The target is the nucleoid-associated protein KDD42_09220 from Bdellovibrionota: MSKGFKGFPGNMQGLMKQAQQMQQQLKATQDNAVNLTAEGSAGGGMVKAVMNGKHKLVSISLEKDVVDPNNLDIDMIQDLIIAAVNEASEKVQDAVQAEIEKVTGGLSLPGFI

The starting design is a 67-residue minibinder with two helices: SLRTYMIFKSILQQLQRGKADLQEYMEEYGATEEDEEMLAILKDLVKTFDSAAKMYRPVVEREMANQ

Backbone model:
């Protein structure tokens, strides 16, 4: 016969099982985050940035007109890159959060809808 | 989202209470191998949900400060 700790209520044992299932799903989501990408753009598409779910830049693209030697504006180029990267960062964070929301899908907290 | 943060935080708090209750029992009455295994599982789960809740904490705190 077992002895030892027997003070957990039944809902705690159910919670532990559910938490372990969620832990496995969170790990899978984190392992696959590198495969999530999002694109940000600035200047009407003149600069585009792609970032993955590990928060690494995958690519930056500049339209030919942005780097025109007859009208080169380094400060503007830098501002457009920053804006495109920031948009990509926000979008990829949303994509990762959407995947994490699937892990909590079907769960409800009283008082939040 | 705030919903996800609250779910993770709620699970974390319940796991922490369960862990504390088990640790108090083991300190008072001694531990079986099953108790040690359960504690290891609880410690690992607490770590997971603490990390998950912290991922959302800065966003939620900023939103609440703006209200």
């Amino acid at each position: 016969m077992s002895k030892g700790f027997k003070g957990f209520p039944g809902n705690m044992q159910g919670l532990m099982k559910q938490a372990q299932q969620m832990q496995q799903q969170l790990k899978a989501t984190q392992d696959n985050a590198v495969n999530l990408t999002a694109e940000g753009s600035a200047g009407g598409g003149m600069v585009k940035a792609v970032m993955n779910g590990k928060h690494k830049l995958v690519s930056i693209s500049l339209e030919k007109d942005v780097v025109d030697p007859n009208n080169l504006d380094i400060d503007m180029i830098q501002d457009l890159i920053i804006a495109a990267v920031n948009e990509a960062s926000e979008k990829v964070q949303d994509a990762v959060q959407a995947e994490i929301e699937k892990v909590t899908g079907g769960l409800s907290l009283p008082g939040f809808i | 989202s705030l919903r996800t943060y609250m779910i993770f935080k709620s699970i974390l708090q319940q796991l922490q209470r369960g862990k504390a209750d088990l640790q108090e029992y083991m300190e008072e009455y001694g531990a079986t191998e099953e108790d040690e295994e359960m504690l290891a599982i609880l410690k690992d789960l607490v770590k997971t949900f603490d990390s998950a809740a912290k991922m959302y904490r800065p966003v939620v705190e900023r939103e609440m400060a703006n209200q």

The site includes the target's N-terminal loop (G4, F5, F8), a helical stretch from M12 to L26, and another from E90 to G105 that leads to loop residues L107 and L109. All structures and binding effects here are computed, not measured. Each mutant is made from the current lead, initially the starting design, and its edits are kept only if predicted binding improves.

What is the net effect on binding of I11L, L22F and Y25F? Binder I11 rests on target L15 and M22, binder L22 touches target F5, and Y25 lies against target G4 and F5, hydrogen-bonding to the G4 backbone.

Essentially no net effect is predicted. The new L11 and F22 keep their partners, while F25, lacking a hydroxyl, loses the hydrogen bond and only grazes F5. Contacts elsewhere come and go, and may balance out.

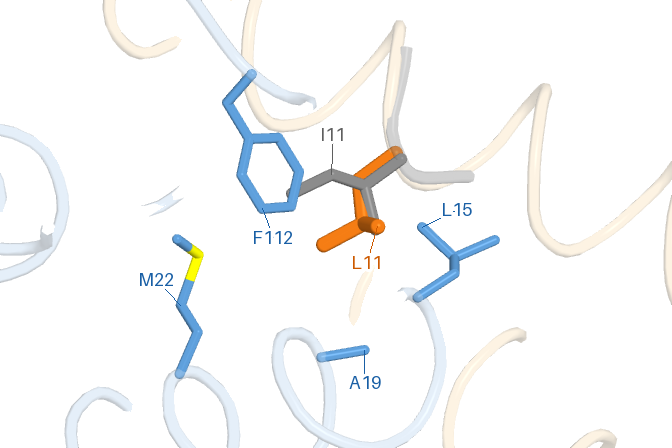
I11L, with the old side chain gray, the new one orange, and target L15, A19, M22 and F112 blue. Each close-up shows one of several predicted models, with close polar atoms joined by dashes; only those that persist from model to model count as bonds in the text.

In which direction do D44S and P58A shift affinity? Binder D44 hydrogen-bonds to target Q23, and P58 has no lasting target contact.

Upward, by prediction, and this mutant becomes the current lead. S44 keeps the bond to Q23 and adds a backbone hydrogen bond, while binder L15 now meets target L15. Serine may suit the glutamine better, or removing proline may steady the second helix; neither edit is tested alone.

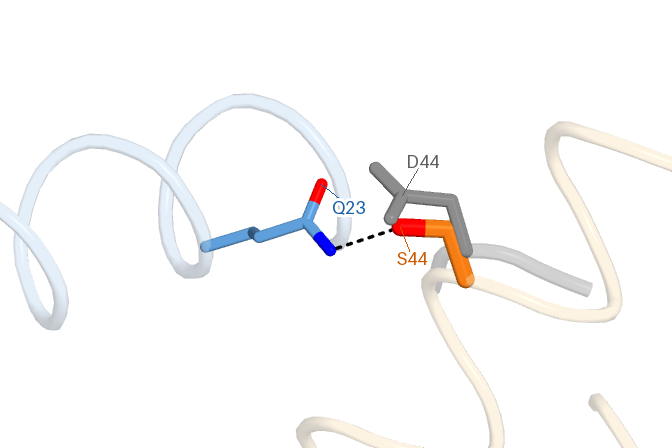
D44S beside target Q23.

Do F8L and D21A strengthen or weaken the complex? Binder F8 nestles among target M22, L26, I100 and T104, whereas D21 only brushes target F5.

They weaken the modelled complex. L8 reaches only T104, and A21 stays marginal. Leucine is probably too small to bridge the target's helices as the ring does.

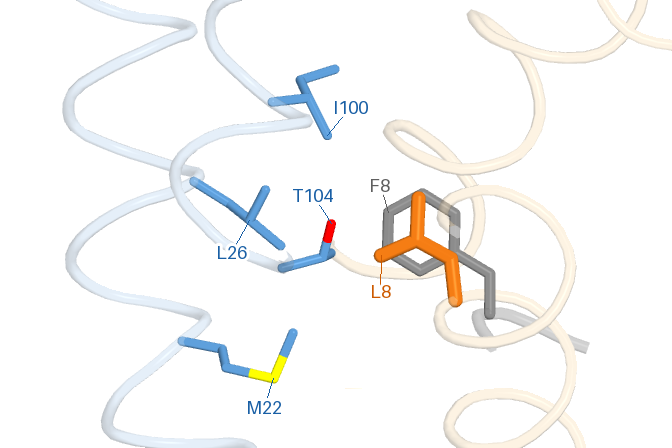
F8L among target M22, L26, I100 and T104.

Do K9L, M55Y and Y56S give a stronger binder, a weaker one or no change? Binder K9 has no regular partner, M55 touches target I100, and Y56 lies along target Q97, I100 and E101, hydrogen-bonding to E101 and the Q97 backbone.

A stronger binder is predicted, and all three edits join the current lead. Y55 spreads over target Q93, V96 and I100, S56 hydrogen-bonds to Q97, and L9 stays off the interface. Binder T48, V59 and R62 gain contact with target L26, Q93 and E90, respectively. Moving the aromatic ring back one position may seat this helix better.

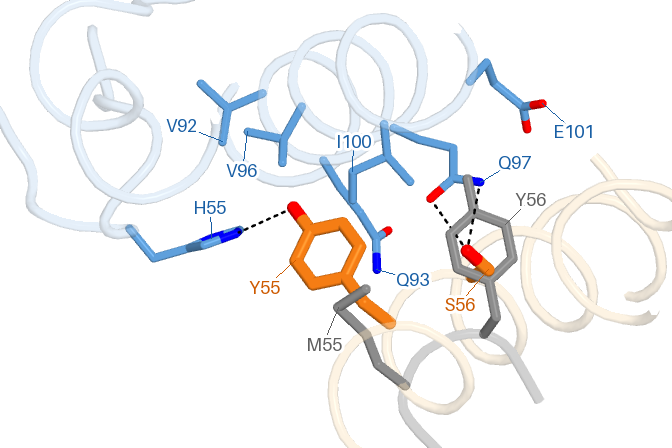
M55Y and Y56S with target Q93, V96, Q97, I100 and E101.

Do D21L, Q23E and A53V weaken the interaction? Binder D21 skims target F5, and binder Q23 and A53 make no sustained contact.

Yes, the computed interaction weakens. L21 reaches target P9, binder I41 picks up target M16, and E23 and V53 remain unengaged. These contacts do not explain the loss.

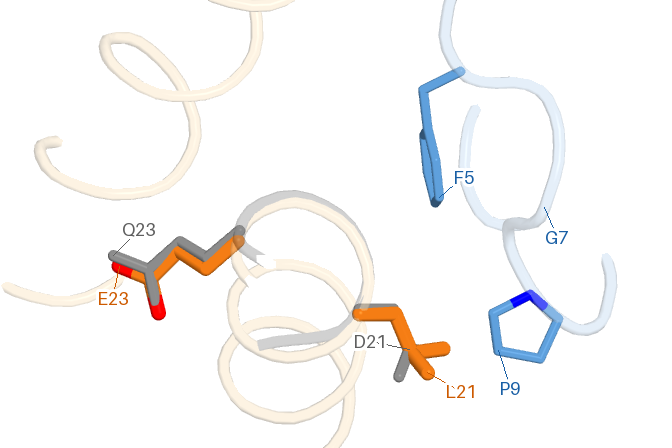
D21L and Q23E with target F5, G7 and P9.

What do T4K, D21Y and S44L do to binding overall? Binder T4 touches and hydrogen-bonds to target E101 and T104, D21 grazes target F5, and S44 bonds to target Q23.

A large net loss is predicted, with no reliable placement of the binder. Replacing the small hydroxyl-bearing residues at 4 and 44 may break hydrogen bonds and add unwelcome bulk, though no single edit can be blamed.

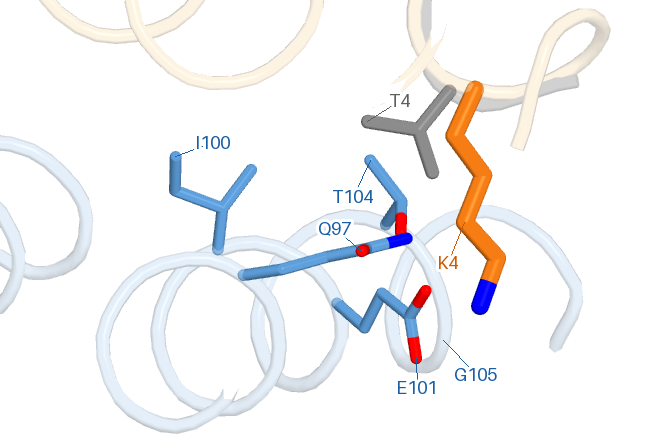
T4K near target Q97, I100, E101 and T104.

Which way does affinity move with L22V, D35E and L42H? Binder L22 touches target F5, D35 lies against target G4 and F5 and bonds to the F5 backbone, and L42 meets target F8 and M16.

Downward; affinity is expected to drop. V22 switches to target F8, E35 loses the backbone bond, and H42 keeps only M16. Glutamate's extra length may spoil the hydrogen-bond geometry, and histidine may be too polar for this greasy patch.

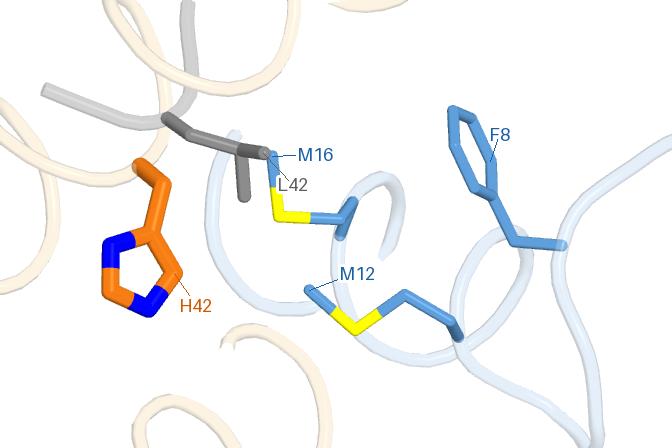
L42H with target F8, M12 and M16.

Is the complex strengthened or weakened by I7H, L42F and S56I? Binder I7 sits against target T104, L107 and L109, L42 against target F8 and M16, and S56 hydrogen-bonds to target Q97.

It is predicted to be much weaker. H7 gives up the old contacts and merely brushes target F112, while nearby binder R3 and T4 lose hydrogen bonds. F42 keeps its partners, and I56 trades its bond for contact with target I100. Lost hydrophobic packing at 7 is a plausible cause, though S56I may contribute.

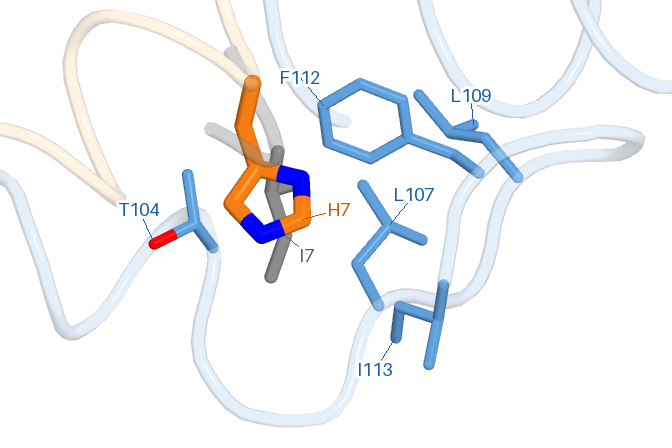
I7H with target T104, L107, L109 and F112.

Where does the mutant with L22E and D35N belong: stronger, weaker or unchanged? Both original binder residues touch target F5, and D35 also contacts target G4 and bonds to the F5 backbone.

It is a far weaker binder by prediction, and it docks differently. E22 has no stable partner, and N35 touches F5 without the hydrogen bond. A charge probably suits the phenyl ring poorly, and an amide may accept a backbone hydrogen bond less well than a carboxylate.

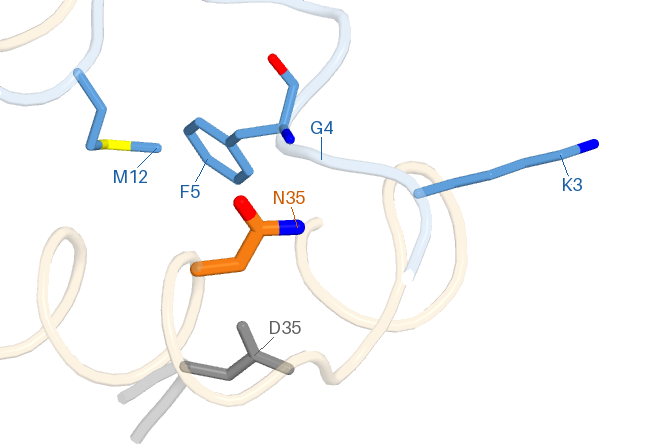
D35N beside target K3, G4, F5 and M12.

Do S44Q, L45R and F49M loosen the interaction? Binder S44 bonds to target Q23, L45 lies across target A19, Q20 and Q23, and F49 covers target A19 and M22.

Yes, the predicted weakening is severe, and no dependable bound arrangement emerges. Burying arginine's charge beside A19 is likely costly, but the other edits may also matter.

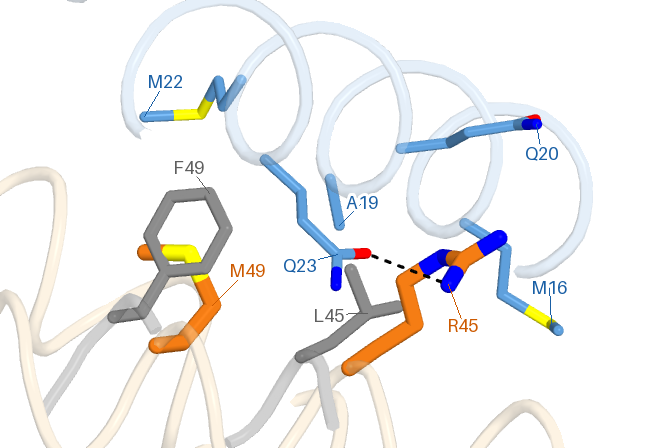
L45R and F49M with target M16, A19, Q20, M22 and Q23.

What is the net effect of L42K, F49I and R62I? Binder L42 touches target F8 and M16, and F49 touches target A19 and M22. R62 forms salt bridges with target E90 and D94 and a hydrogen bond with target Q93.

Computed binding suffers a large loss, and the binder's position becomes uncertain. A charge in a hydrophobic patch, a missing ring and the removal of salt bridges could each contribute.

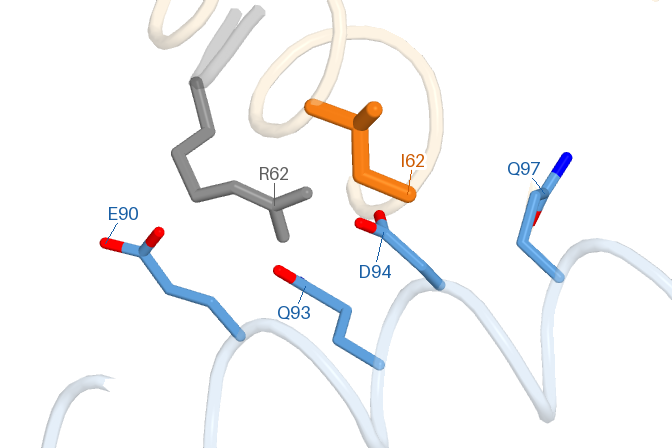
R62I, with the mutant laid onto the earlier design's pose, near target E90, Q93, D94 and Q97.

In which direction do E24R and K47D push affinity? Neither original binder residue is in regular contact with the target.

In neither; predicted affinity is about the same, so the current lead stays. R24 and D47 also lie off the interface, which probably explains why reversing their charges matters little.

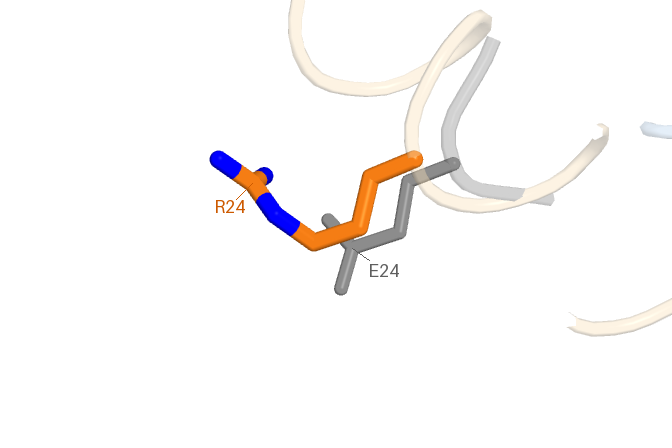
E24R, with no target residue close enough to draw.

Do I41E and Y55E strengthen or weaken the complex? Binder I41 touches target Q20, and Y55 covers target Q93, V96 and I100.

They weaken it in the prediction. E41 adds a hydrogen bond to Q20 and contact with target M16, but E55 disengages, and binder S56 loses its bond to target Q97. Losing the ring over V96 and I100 likely outweighs any gain at 41.

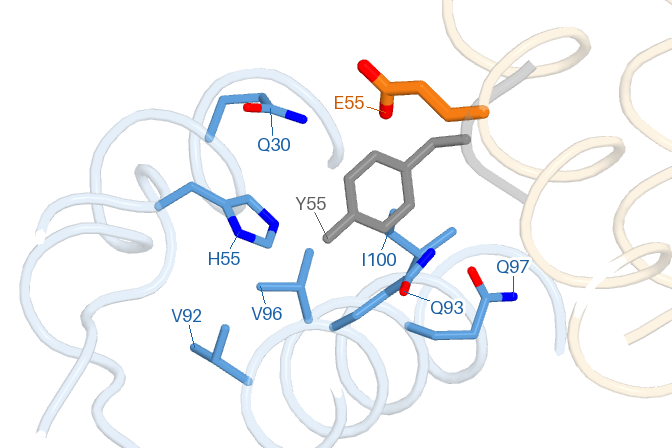
Y55E with target Q93, V96, Q97 and I100.

Is the binder stronger, weaker or unchanged with T4L and Y29T? Its T4 hydrogen-bonds to target E101 and T104, and Y29 hardly reaches target M1.

Weaker, the calculation suggests. L4 touches target Q97, I100, E101 and T104, but its side chain cannot hydrogen-bond, and binder S1 and R3 lose backbone bonds too. T29 makes no lasting contact. The polar network here seems to be worth more than extra packing.

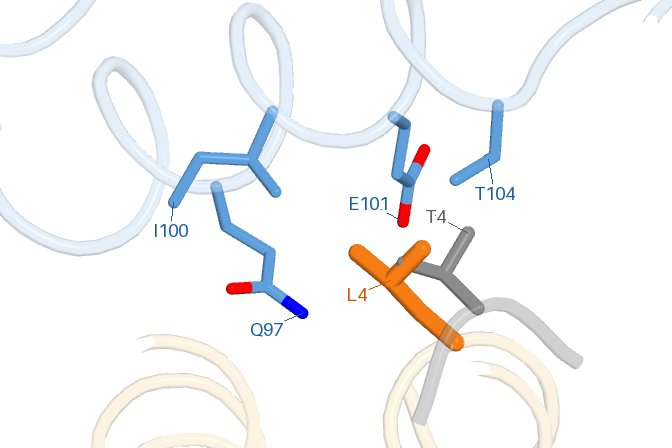
T4L among target Q97, I100, E101 and T104.

Do R3Q, Q14T and V59F weaken the interaction? Binder R3 bonds to the backbone of target T104 and L107, Q14 touches target L15, and V59 rests on target Q93 and Q97.

Yes, the modelled interaction weakens. Q3 only skims target S108. T14 still meets target L15, although binder I11 no longer does, and F59 lies on target D94 and Q97. Glutamine may lack the reach to replace arginine's hydrogen bonds.

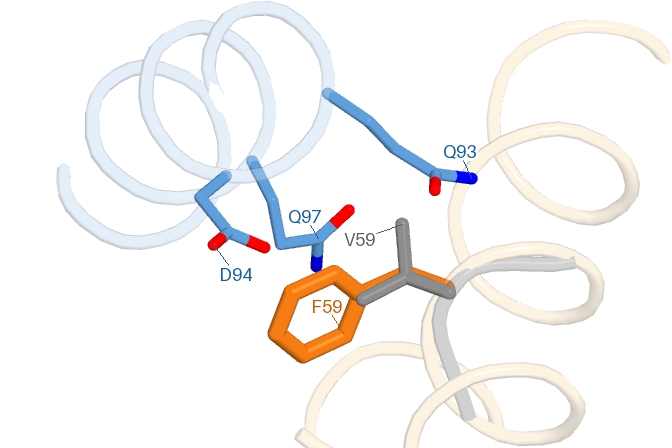
V59F with target Q93, D94 and Q97.

How do F49I, A52Y and S56I affect binding on balance? Binder F49 covers target A19 and M22, A52 grazes target L26, and S56 bonds to target Q97.

A large net loss is expected. The binder shifts, I49 loses contact, Y52 meets target L26 and Q30, and I56 meets target I100. Binder R3 and T4 lose hydrogen bonds, as in the other mutant carrying S56I. Removing a ring at 49 while adding bulk at 52 and 56 may unseat the helix.

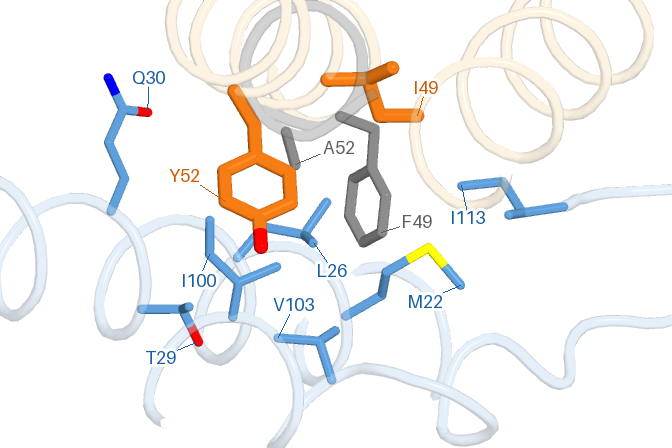
A52Y and F49I with target M22, L26, Q30 and I100.

Which way do M38E and Y55M shift affinity? Binder M38 lies against target F5 and F8, and Y55 against target Q93, V96 and I100.

Sharply downward, by prediction, with no trustworthy pose. Earlier designs dock with methionine at 55, so a charge beside the target's phenylalanines is the likelier cause, perhaps compounded by losing tyrosine.

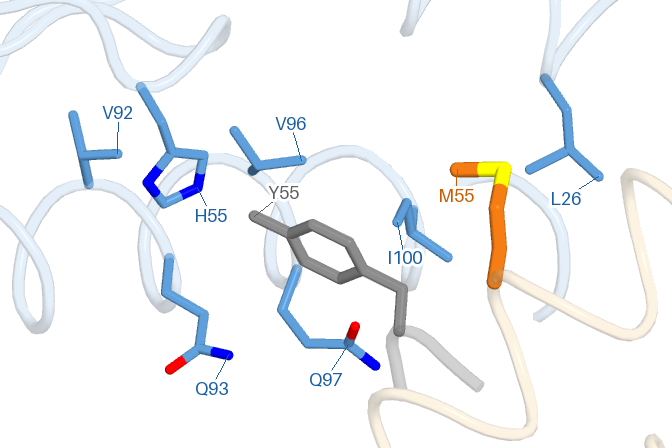
Y55M, with the mutant laid onto the earlier design's pose, near target Q93, V96 and I100.

The best design overall carries K9L, D44S, M55Y, Y56S and P58A, and is predicted to bind far better than the start: SLRTYMIFLSILQQLQRGKADLQEYMEEYGATEEDEEMLAILKSLVKTFDSAAKYSRAVVEREMANQ

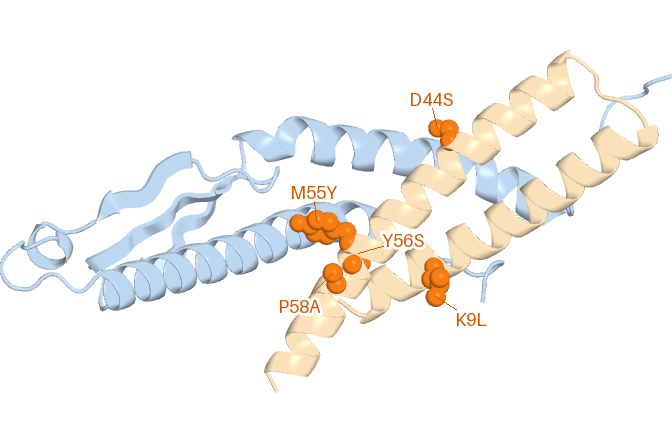
The final complex, with the target pale blue, the binder pale orange, and side chains that differ from the start as orange spheres.

For this target, the predictions favor a hydrophobic binder face with polar edges, although the edits come in groups and each position's role is inferred. Aromatic rings suit binder positions 8, 49 and 55, which together cover target A19, M22, L26, V96 and I100. Nonpolar side chains suit positions 7, 11 and 45, as well as 22, 38 and 42 around target F5, F8 and M16.

At the edges, the predictions favor binder R3 and T4 for hydrogen bonds around target T104, D35 for the target F5 backbone, serines at 44 and 56 for target Q23 and Q97, and R62 for target E90 and D94. Binder positions 24 and 47 appear tolerant. The predictions argue against putting charges on the hydrophobic face, shrinking its aromatic rings, or replacing its small hydrogen-bonding neighbors with bulky side chains.